User: The target is a bacterial sulfurtransferase of the TusA family, and the binder is a nanobody.

Target sequence: MADYFLDITDKMCPMTFVKTKLLLERMAHGETAEVRLRAGEPLENVPRSLREMGQEIIGTQQENEGIWRLIVRKITI

Starting nanobody sequence: EVQLVESGGGLVQPGGSLRLSCAASGFTVSNYLMYWVRQAPGKGLEWVSEISAGRGTKKYADSVEGRFTISRDNAKNTLYLQMNSLRPEDTAVYYCAKLEEIDDDGLYRLDSRGQGTLVTVSS

Computed backbone of the complex, before any changes:
């Protein structure tokens, strides 16, 4: 079970990025979060941004057509 | 003290039905986002269903939509998962979880999780 949950399905860039950064700021090393987001631009860009920030993406789950859940592990550098 | 206790798991044949219960104490179920998640043997956790605080908006994973129903009973302070048309791939330990809202804009923290109840679907 993830330690945090973030729903950004009603957000567009740059708010998807801003909310993701705010989530990461609350997390300690090794904690996990589930991020619910829309297919399309968010599903392409949020995982890319997380990897660029050095975070680990440990899973994905499609909820339905158009909505995905991403599992992220916080890595503190 | 916040506690969640799952029950209602068991062995059932494909096509069968089970109702899982999640008895809550120390908080009011309808005030929080509540989840059902499951973990199949050797697999990661999979989100199954949720019911929102207040209004009780229900959501389901594609793999269970049309077969599973989440509900709550405020008088008993209990969350339920009615599972119909069960399949072998539904075999898992099922957990309920309470999430606490951190902001008004979609951020939650896992507050509590139960011990789980095993559902085995096998002929």
């Amino acid at each position: 079970m993830a330690d945090y949950f973030l729903d950004i399905t009603d957000k567009m860039c740059p708010m998807t990025f801003v909310k993701t950064k705010l989530l990461l700021e609350r997390m300690a090393h090794g904690e996990t979060a589930e991020v619910r987001l829309r297919a399309g631009e968010p599903l392409e860009n949020v995982p890319r941004s997380l990897r660029e920030m050095g975070q680990e993406i440990i899973g994905t789950q499609q909820e339905n057509e158009g909505i995905w859940r991403l599992i992220v592990r916080k890595i503190t550098i | 003290e916040v506690q969640l206790v799952e029950s209602g798991g068991g062995l059932v044949q494909p096509g069968g039905s089970l109702r899982l219960s999640c008895a809550a104490s120390g908080f009011t179920v309808s005030n929080y986002l509540m989840y059902w998640v499951r973990q199949a043997p050797g697999k990661g956790l999979e989100w199954v269903s949720e019911i929102s605080a207040g209004r009780g908006t229900k959501k389901y994973a594609d793999s269970v939509e049309g077969r599973f129903t989440i509900s709550r009973d405020n008088a008993k302070n209990t969350l339920y998962l009615q599972m119909n048309s069960l399949r072998p791939e539904d075999t898992a330990v099922y957990y309920c979880a309470k999430l606490e809202e951190i902001d008004d804009d979609g951020l939650y923290r896992l507050d509590s999780r139960g011990q789980g109840t095993l559902v085995t679907v096998s002929s």

Expert: All structures and binding outcomes here are predictions, with no experimental measurements behind them.

User: What happens with Y to F at both positions 35 and 108 of the binder?

Expert: Predicted binding is much weaker. In the parent sequence, both tyrosines rest against target F5, and Y35 in CDR1 also hydrogen-bonds to target R69. Phenylalanine keeps the ring but lacks the hydroxyl. Losing that bond may matter, but the variant has no reliable pose, and the mutations are not separated.

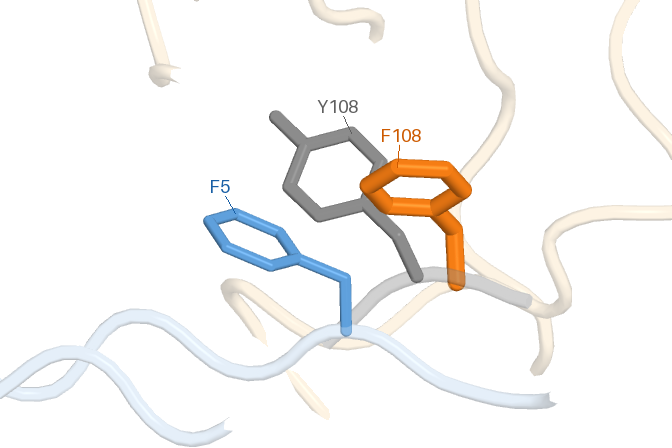
Y to F at position 108 beside target F5, with the old side chain gray, the new one orange and target residues blue. Only one of the repeated predictions is pictured each time, with dashes for its possible hydrogen bonds; the description keeps to bonds found in a majority of the models.

User: What about L to Y at position 107?

Expert: This variant scores far below the parent sequence. L107 in CDR3 makes hydrophobic contact with target L6 and L23. The larger, more polar tyrosine may fit poorly in this setting, though the complex is too uncertain to show how.

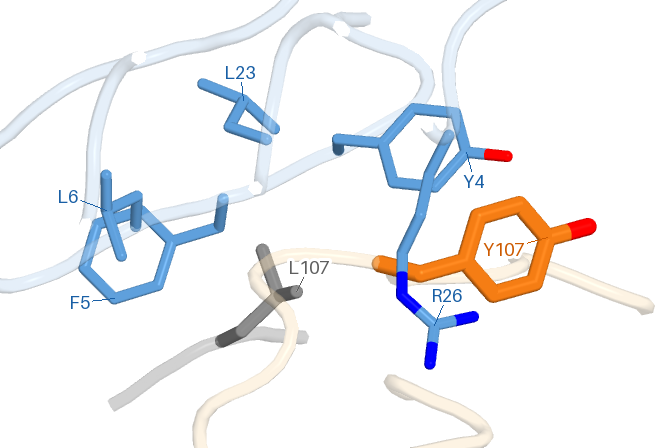
L to Y at position 107, overlaid on the parent pose near target L6, L23 and R26.

User: And Y to S at position 35 together with L to Y at position 107?

Expert: Predicted affinity decreases sharply, and no dependable pose emerges. Serine is probably too short to replace the tyrosine's contacts with target F5 and R69, but the mutation at 107 already causes a large loss alone.

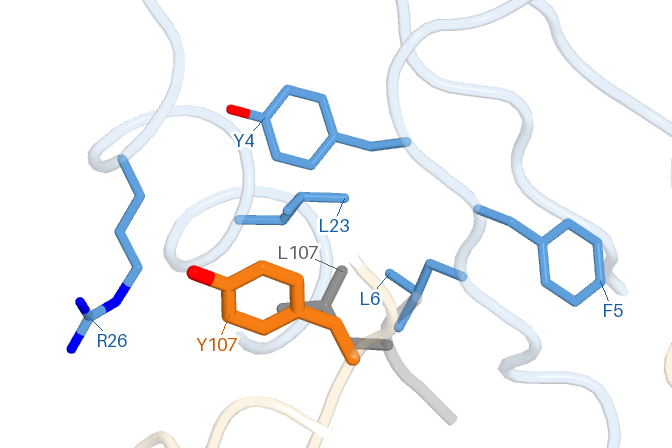
L to Y at position 107 near target Y4, L6 and L23.

User: How does Y to N at position 35 fare with Y to I at position 108?

Expert: The modelled interaction gets much weaker. Both mutations remove an aromatic ring that lies against target F5. The smaller replacements may leave it poorly covered, although their contacts cannot be assigned.

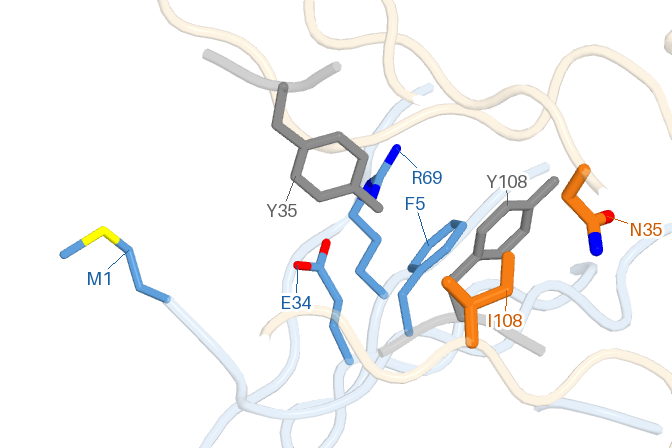
Y to I at position 108 and Y to N at position 35, with target F5, E34 and R69.

User: What do I to H at position 102 and D to E at position 103 do?

Expert: They are predicted to impair binding severely. In CDR3, I102 touches target Y4 and R26, while D103 forms a salt bridge with target K19. Histidine adds polarity, and glutamate carries the same charge farther out. Either could disturb the loop, but the variant's placement is unresolved.

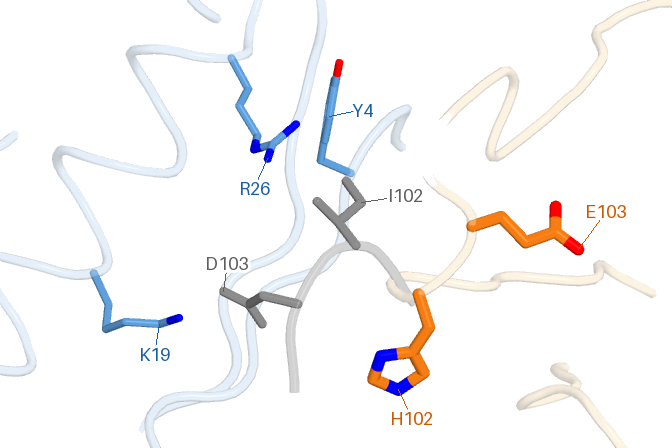
I to H at position 102 and D to E at position 103, overlaid on the parent pose near target Y4, K19 and R26.

User: What about L to K at position 99 with R to K at position 109?

Expert: Predicted binding is far weaker, with no trustworthy pose. Binder L99 normally meets target F5, and binder R109 lies against target Y4. Lysine brings charge to the first contact and removes the flat guanidinium group from the second, both plausible costs beside aromatic rings.

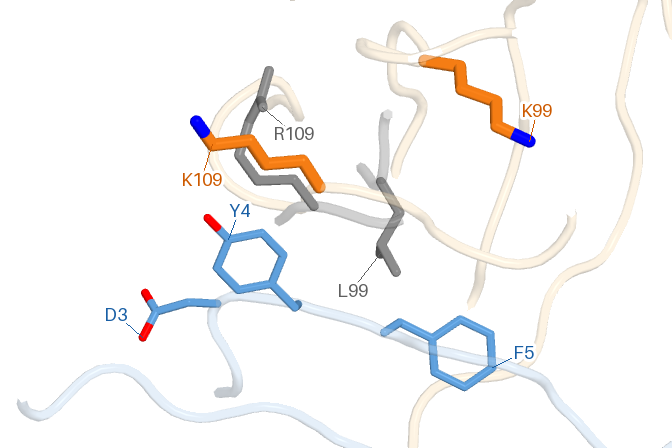
R to K at position 109 and L to K at position 99, with target D3, Y4 and F5.

User: Suppose the mutations are Y to R at position 108 and L to G at position 110?

Expert: That variant scores far below the parent sequence. Binder Y108 and L110 make backbone hydrogen bonds with target F5 and D3, respectively, and L110 also covers target M1 and A2. Losing a ring and introducing flexible glycine may loosen this strand-like pairing, though the new arrangement is uncertain.

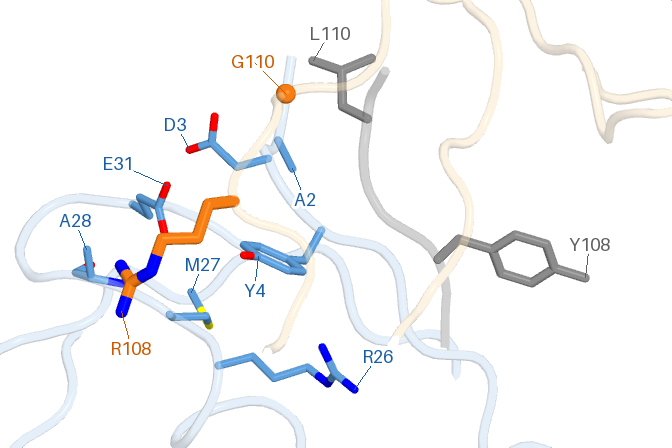
L to G at position 110 and Y to R at position 108, overlaid on the parent pose near target A2, D3 and Y4.

User: And E to L at position 50 with I to P at position 102?

Expert: Predicted affinity decreases greatly, so the starting design remains the parent sequence. Leucine cannot keep the salt bridge from E50 in CDR2 to target R69, and proline may bend CDR3 away from target Y4 and R26. Without a reliable pose, both explanations are tentative.

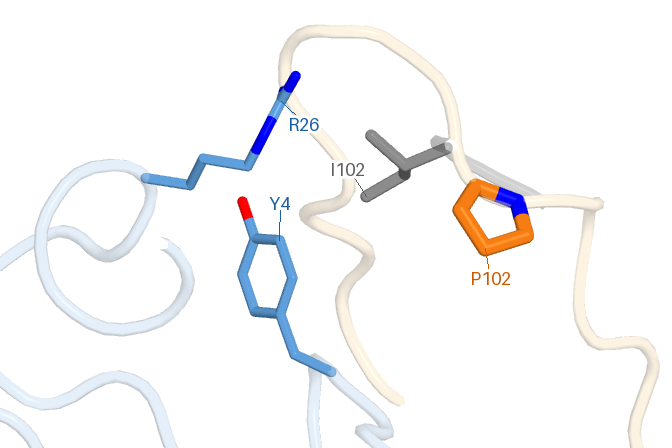
I to P at position 102, overlaid on the parent pose beside target Y4 and R26.

User: What comes of L to M at position 99 and L to V at position 110?

Expert: The pair is predicted to improve binding, and this variant becomes the parent sequence. M99 still sits against target F5. V110 keeps the contacts with target M1, A2 and D3, including the backbone bond to D3. Both stay hydrophobic, but the unchanged contacts do not explain the gain.

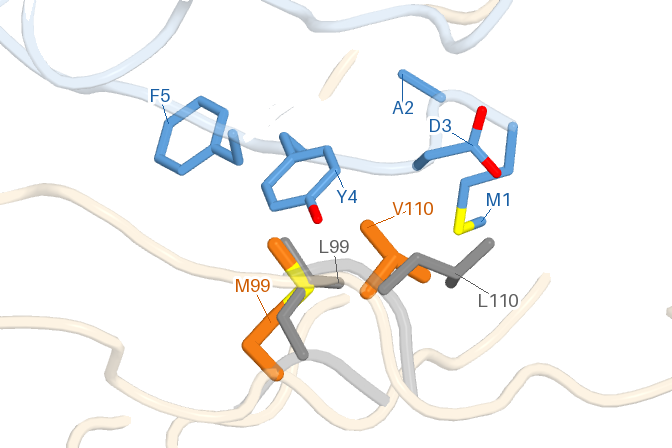
L to V at position 110 and L to M at position 99 along target M1 through F5.

User: How about Y to M at both positions 35 and 108?

Expert: The modelled interaction gets far weaker, and the binder cannot be placed with confidence. Both tyrosines contact target F5 in the parent sequence. Methionine is hydrophobic but flexible, so hydrophobicity alone seems insufficient to replace this pair of rings.

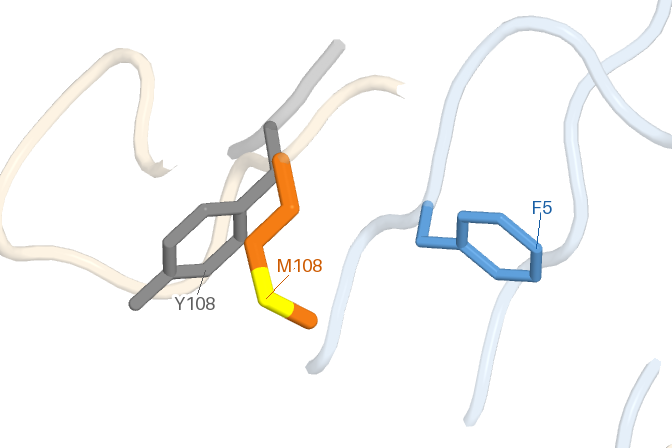
Y to M at position 108 beside target F5.

User: What about Y to L at position 35 with V to R at position 110?

Expert: Predicted binding is weaker. R110 keeps the backbone bond to target D3, adds a salt bridge with it and hydrogen-bonds to the backbone of target A2. L35, however, loses target F5 and finds no stable partner. That loss may outweigh the new polar contacts, or arginine may itself fit less well.

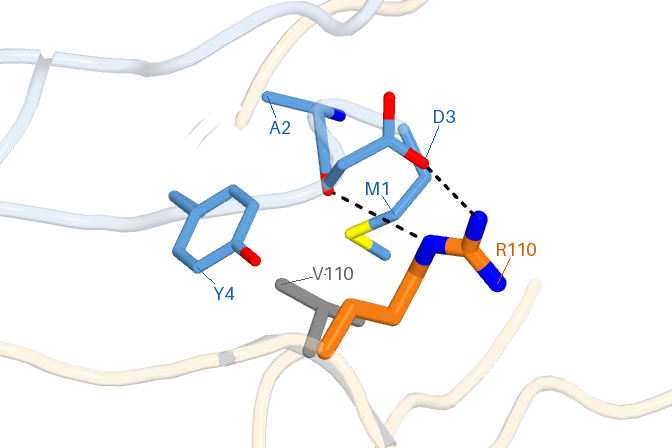
V to R at position 110 near target M1, A2 and D3.

User: What happens with Y to K at position 35 and L to Y at position 107?

Expert: Predicted affinity increases, and both mutations enter the parent sequence. K35 keeps contact with target F5 and gains a salt bridge to target E34, despite the nearby positive charge of target R69. Y107 retains target L6 and L23, and now also lies against target K19 and hydrogen-bonds to its backbone. Elsewhere, binder D103 and D105 lose their salt bridges to target K19 and K11, while D105 escapes the like charge of target D10.

Y107 alone scores far lower in the starting design, so its effect appears to depend on its surroundings, which now include binder K35, M99 and V110. Neither new mutation can take sole credit.

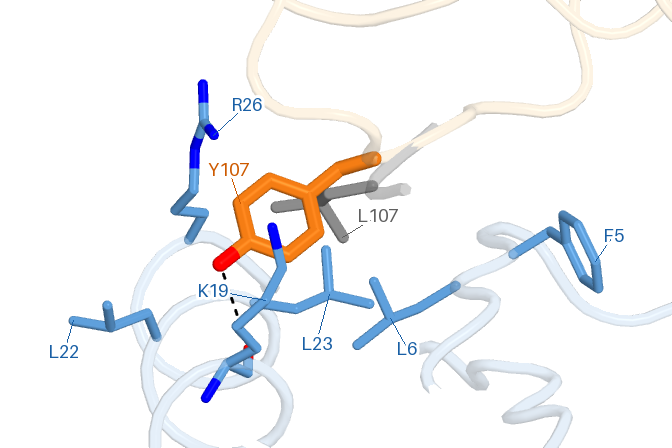
L to Y at position 107 among target L6, K19, L23 and R26.

User: And A to K at position 97 with R to L at position 109?

Expert: These are predicted to impair binding greatly, leaving no convincing pose. Binder A97 touches target M1, where a long, charged lysine may be hard to accommodate. Leucine may also match target Y4 less well than binder R109 does.

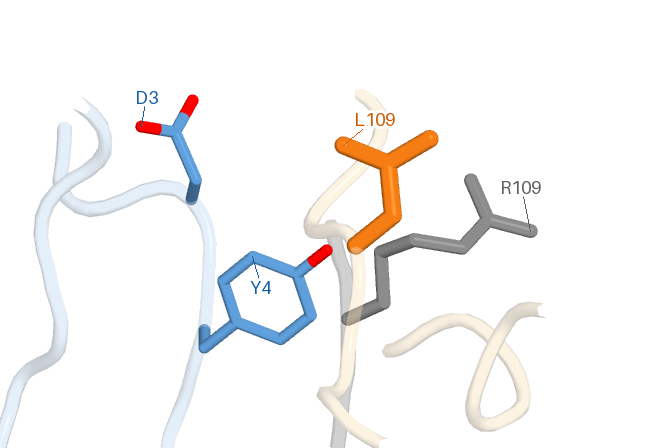
R to L at position 109, overlaid on the parent pose near target D3 and Y4.

User: What does G to S at position 106 do?

Expert: The variant scores below the parent sequence. G106 only grazes target F5 and L6, whereas S106 makes a backbone hydrogen bond with target D7. The contacts do not explain the decline; perhaps the loop benefits from glycine's backbone freedom.

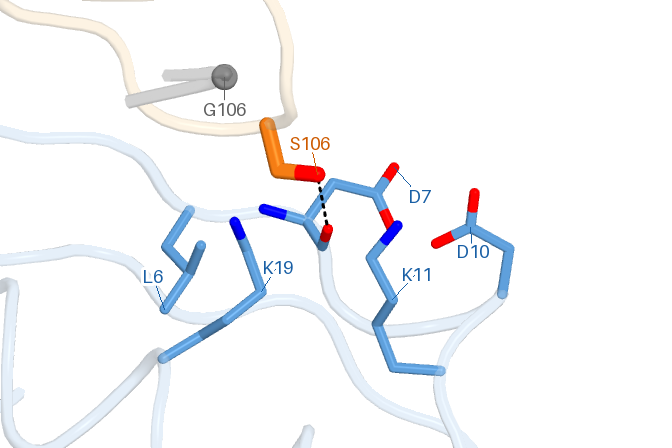
G to S at position 106 near target L6, D7 and K19.

User: What about M to L at position 99?

Expert: The modelled interaction gets stronger, so the original leucine returns to the parent sequence. M99 by now only brushes target F5, while L99 sits firmly against it, suggesting that the branched side chain fits better. This hints that V110 drives the earlier paired gain, though the background differs.

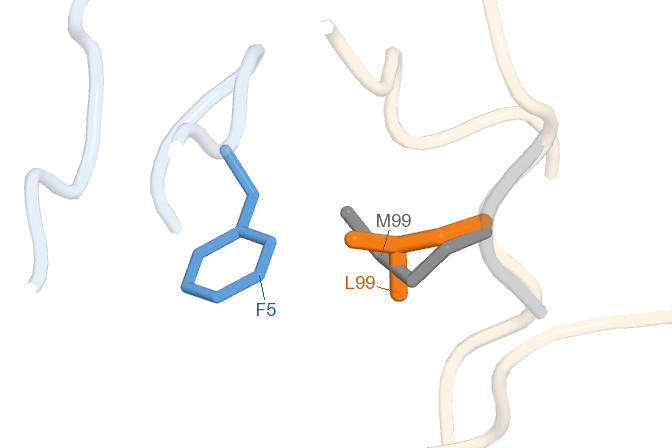
M to L at position 99 beside target F5.

User: How does G to Y at position 106 fare?

Expert: Predicted binding is much weaker. Like serine, tyrosine gains a backbone bond to target D7. However, binder D105 loses its backbone hydrogen bond to target K19, and binder D62 loses contact with target N64. Adding a side chain here may strain the loop, more so when it is bulky.

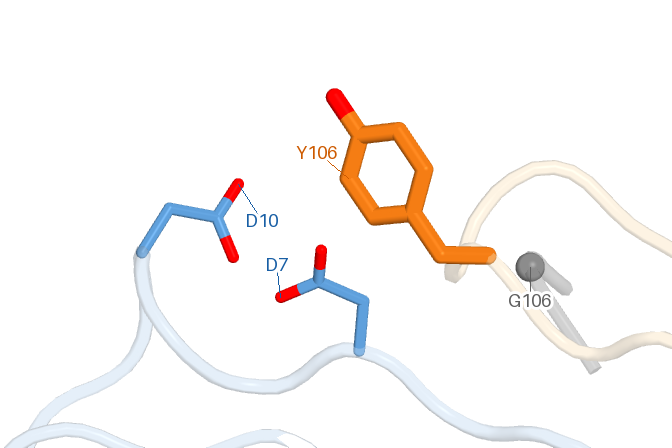
G to Y at position 106 near target D7 and D10.

User: And K to E at position 35 with I to Y at position 102?

Expert: Predicted affinity decreases steeply, and the pose becomes uncertain. Glutamate cannot keep the salt bridge from binder K35 to target E34 and may repel that residue. Tyrosine also adds bulk where binder I102 meets target Y4, so charge reversal need not be the only cause.

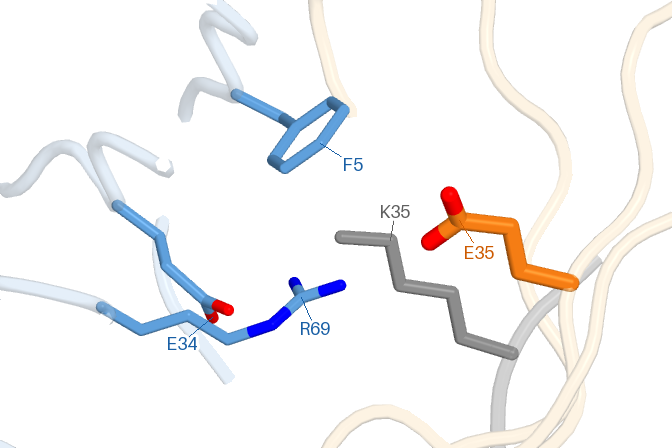
K to E at position 35 with target F5, E34 and R69.

User: What about A to F at position 97 with I to V at position 102?

Expert: This variant scores far below the parent sequence. F97 still contacts target M1, but binder V110 no longer does, which suggests crowding. The shorter V102 loses target Y4 and only skims target R26. Binder D105 also loses its backbone bond to target K19.

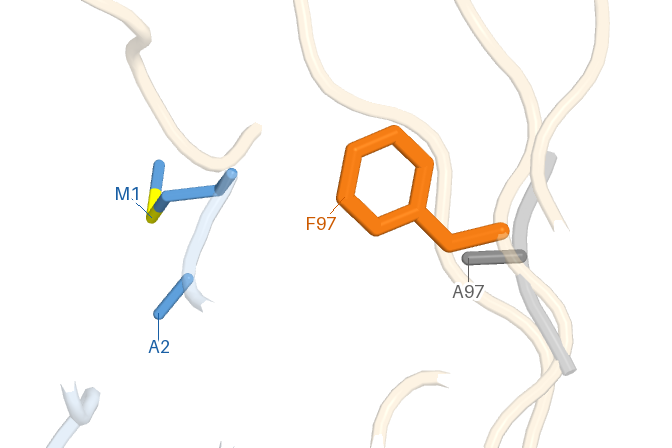
A to F at position 97 beside target M1 and A2.

User: Which design is best overall?

Expert: It carries Y to K at position 35, L to Y at position 107 and L to V at position 110. Its predicted binding is much stronger than that of the starting design, and its interface is modelled with confidence.

Its sequence is: EVQLVESGGGLVQPGGSLRLSCAASGFTVSNYLMKWVRQAPGKGLEWVSEISAGRGTKKYADSVEGRFTISRDNAKNTLYLQMNSLRPEDTAVYYCAKLEEIDDDGYYRVDSRGQGTLVTVSS

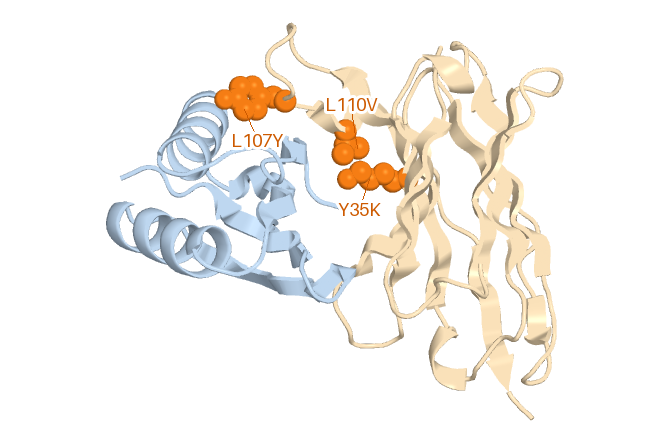
The whole final complex, with the target pale blue, the binder pale orange and side chains that differ from the start as orange spheres.

User: What does this target want from a binder?

Expert: The predictions favor a CDR3 that pairs with the target's N-terminal segment, through backbone bonds from binder Y108 to target F5 and from binder V110 to target D3. Target F5 is surrounded by binder L33, K35, L99 and Y108, with leucine preferred to methionine at 99 and a tyrosine apparently useful at 108. Target M1 nestles among binder V37, L45, A97, V110 and R113, where a small residue at 97 and a compact hydrophobic one at 110 seem suitable. Binder I102 and R109 cover target Y4.

On the target's strands, the favored design pairs binder K35 with target E34 and binder E50 with target R69, while framework W47 and D62 hydrogen-bond to target Q61 and E63. On the helix, binder Y107 lies against target K19, L23 and R26, and binder D103 and D105 form salt bridges with that arginine. Y107 is favored only in designs that also carry K35 and V110.

The predictions argue for keeping glycine at binder position 106, and against replacing the side chains at 35 and 108 together. Charge at 97 or 99, bulk at 97 and replacements for I102 also look unfavorable, though that evidence comes entirely from paired mutations. An extra hydrogen bond or salt bridge does not by itself ensure stronger predicted binding.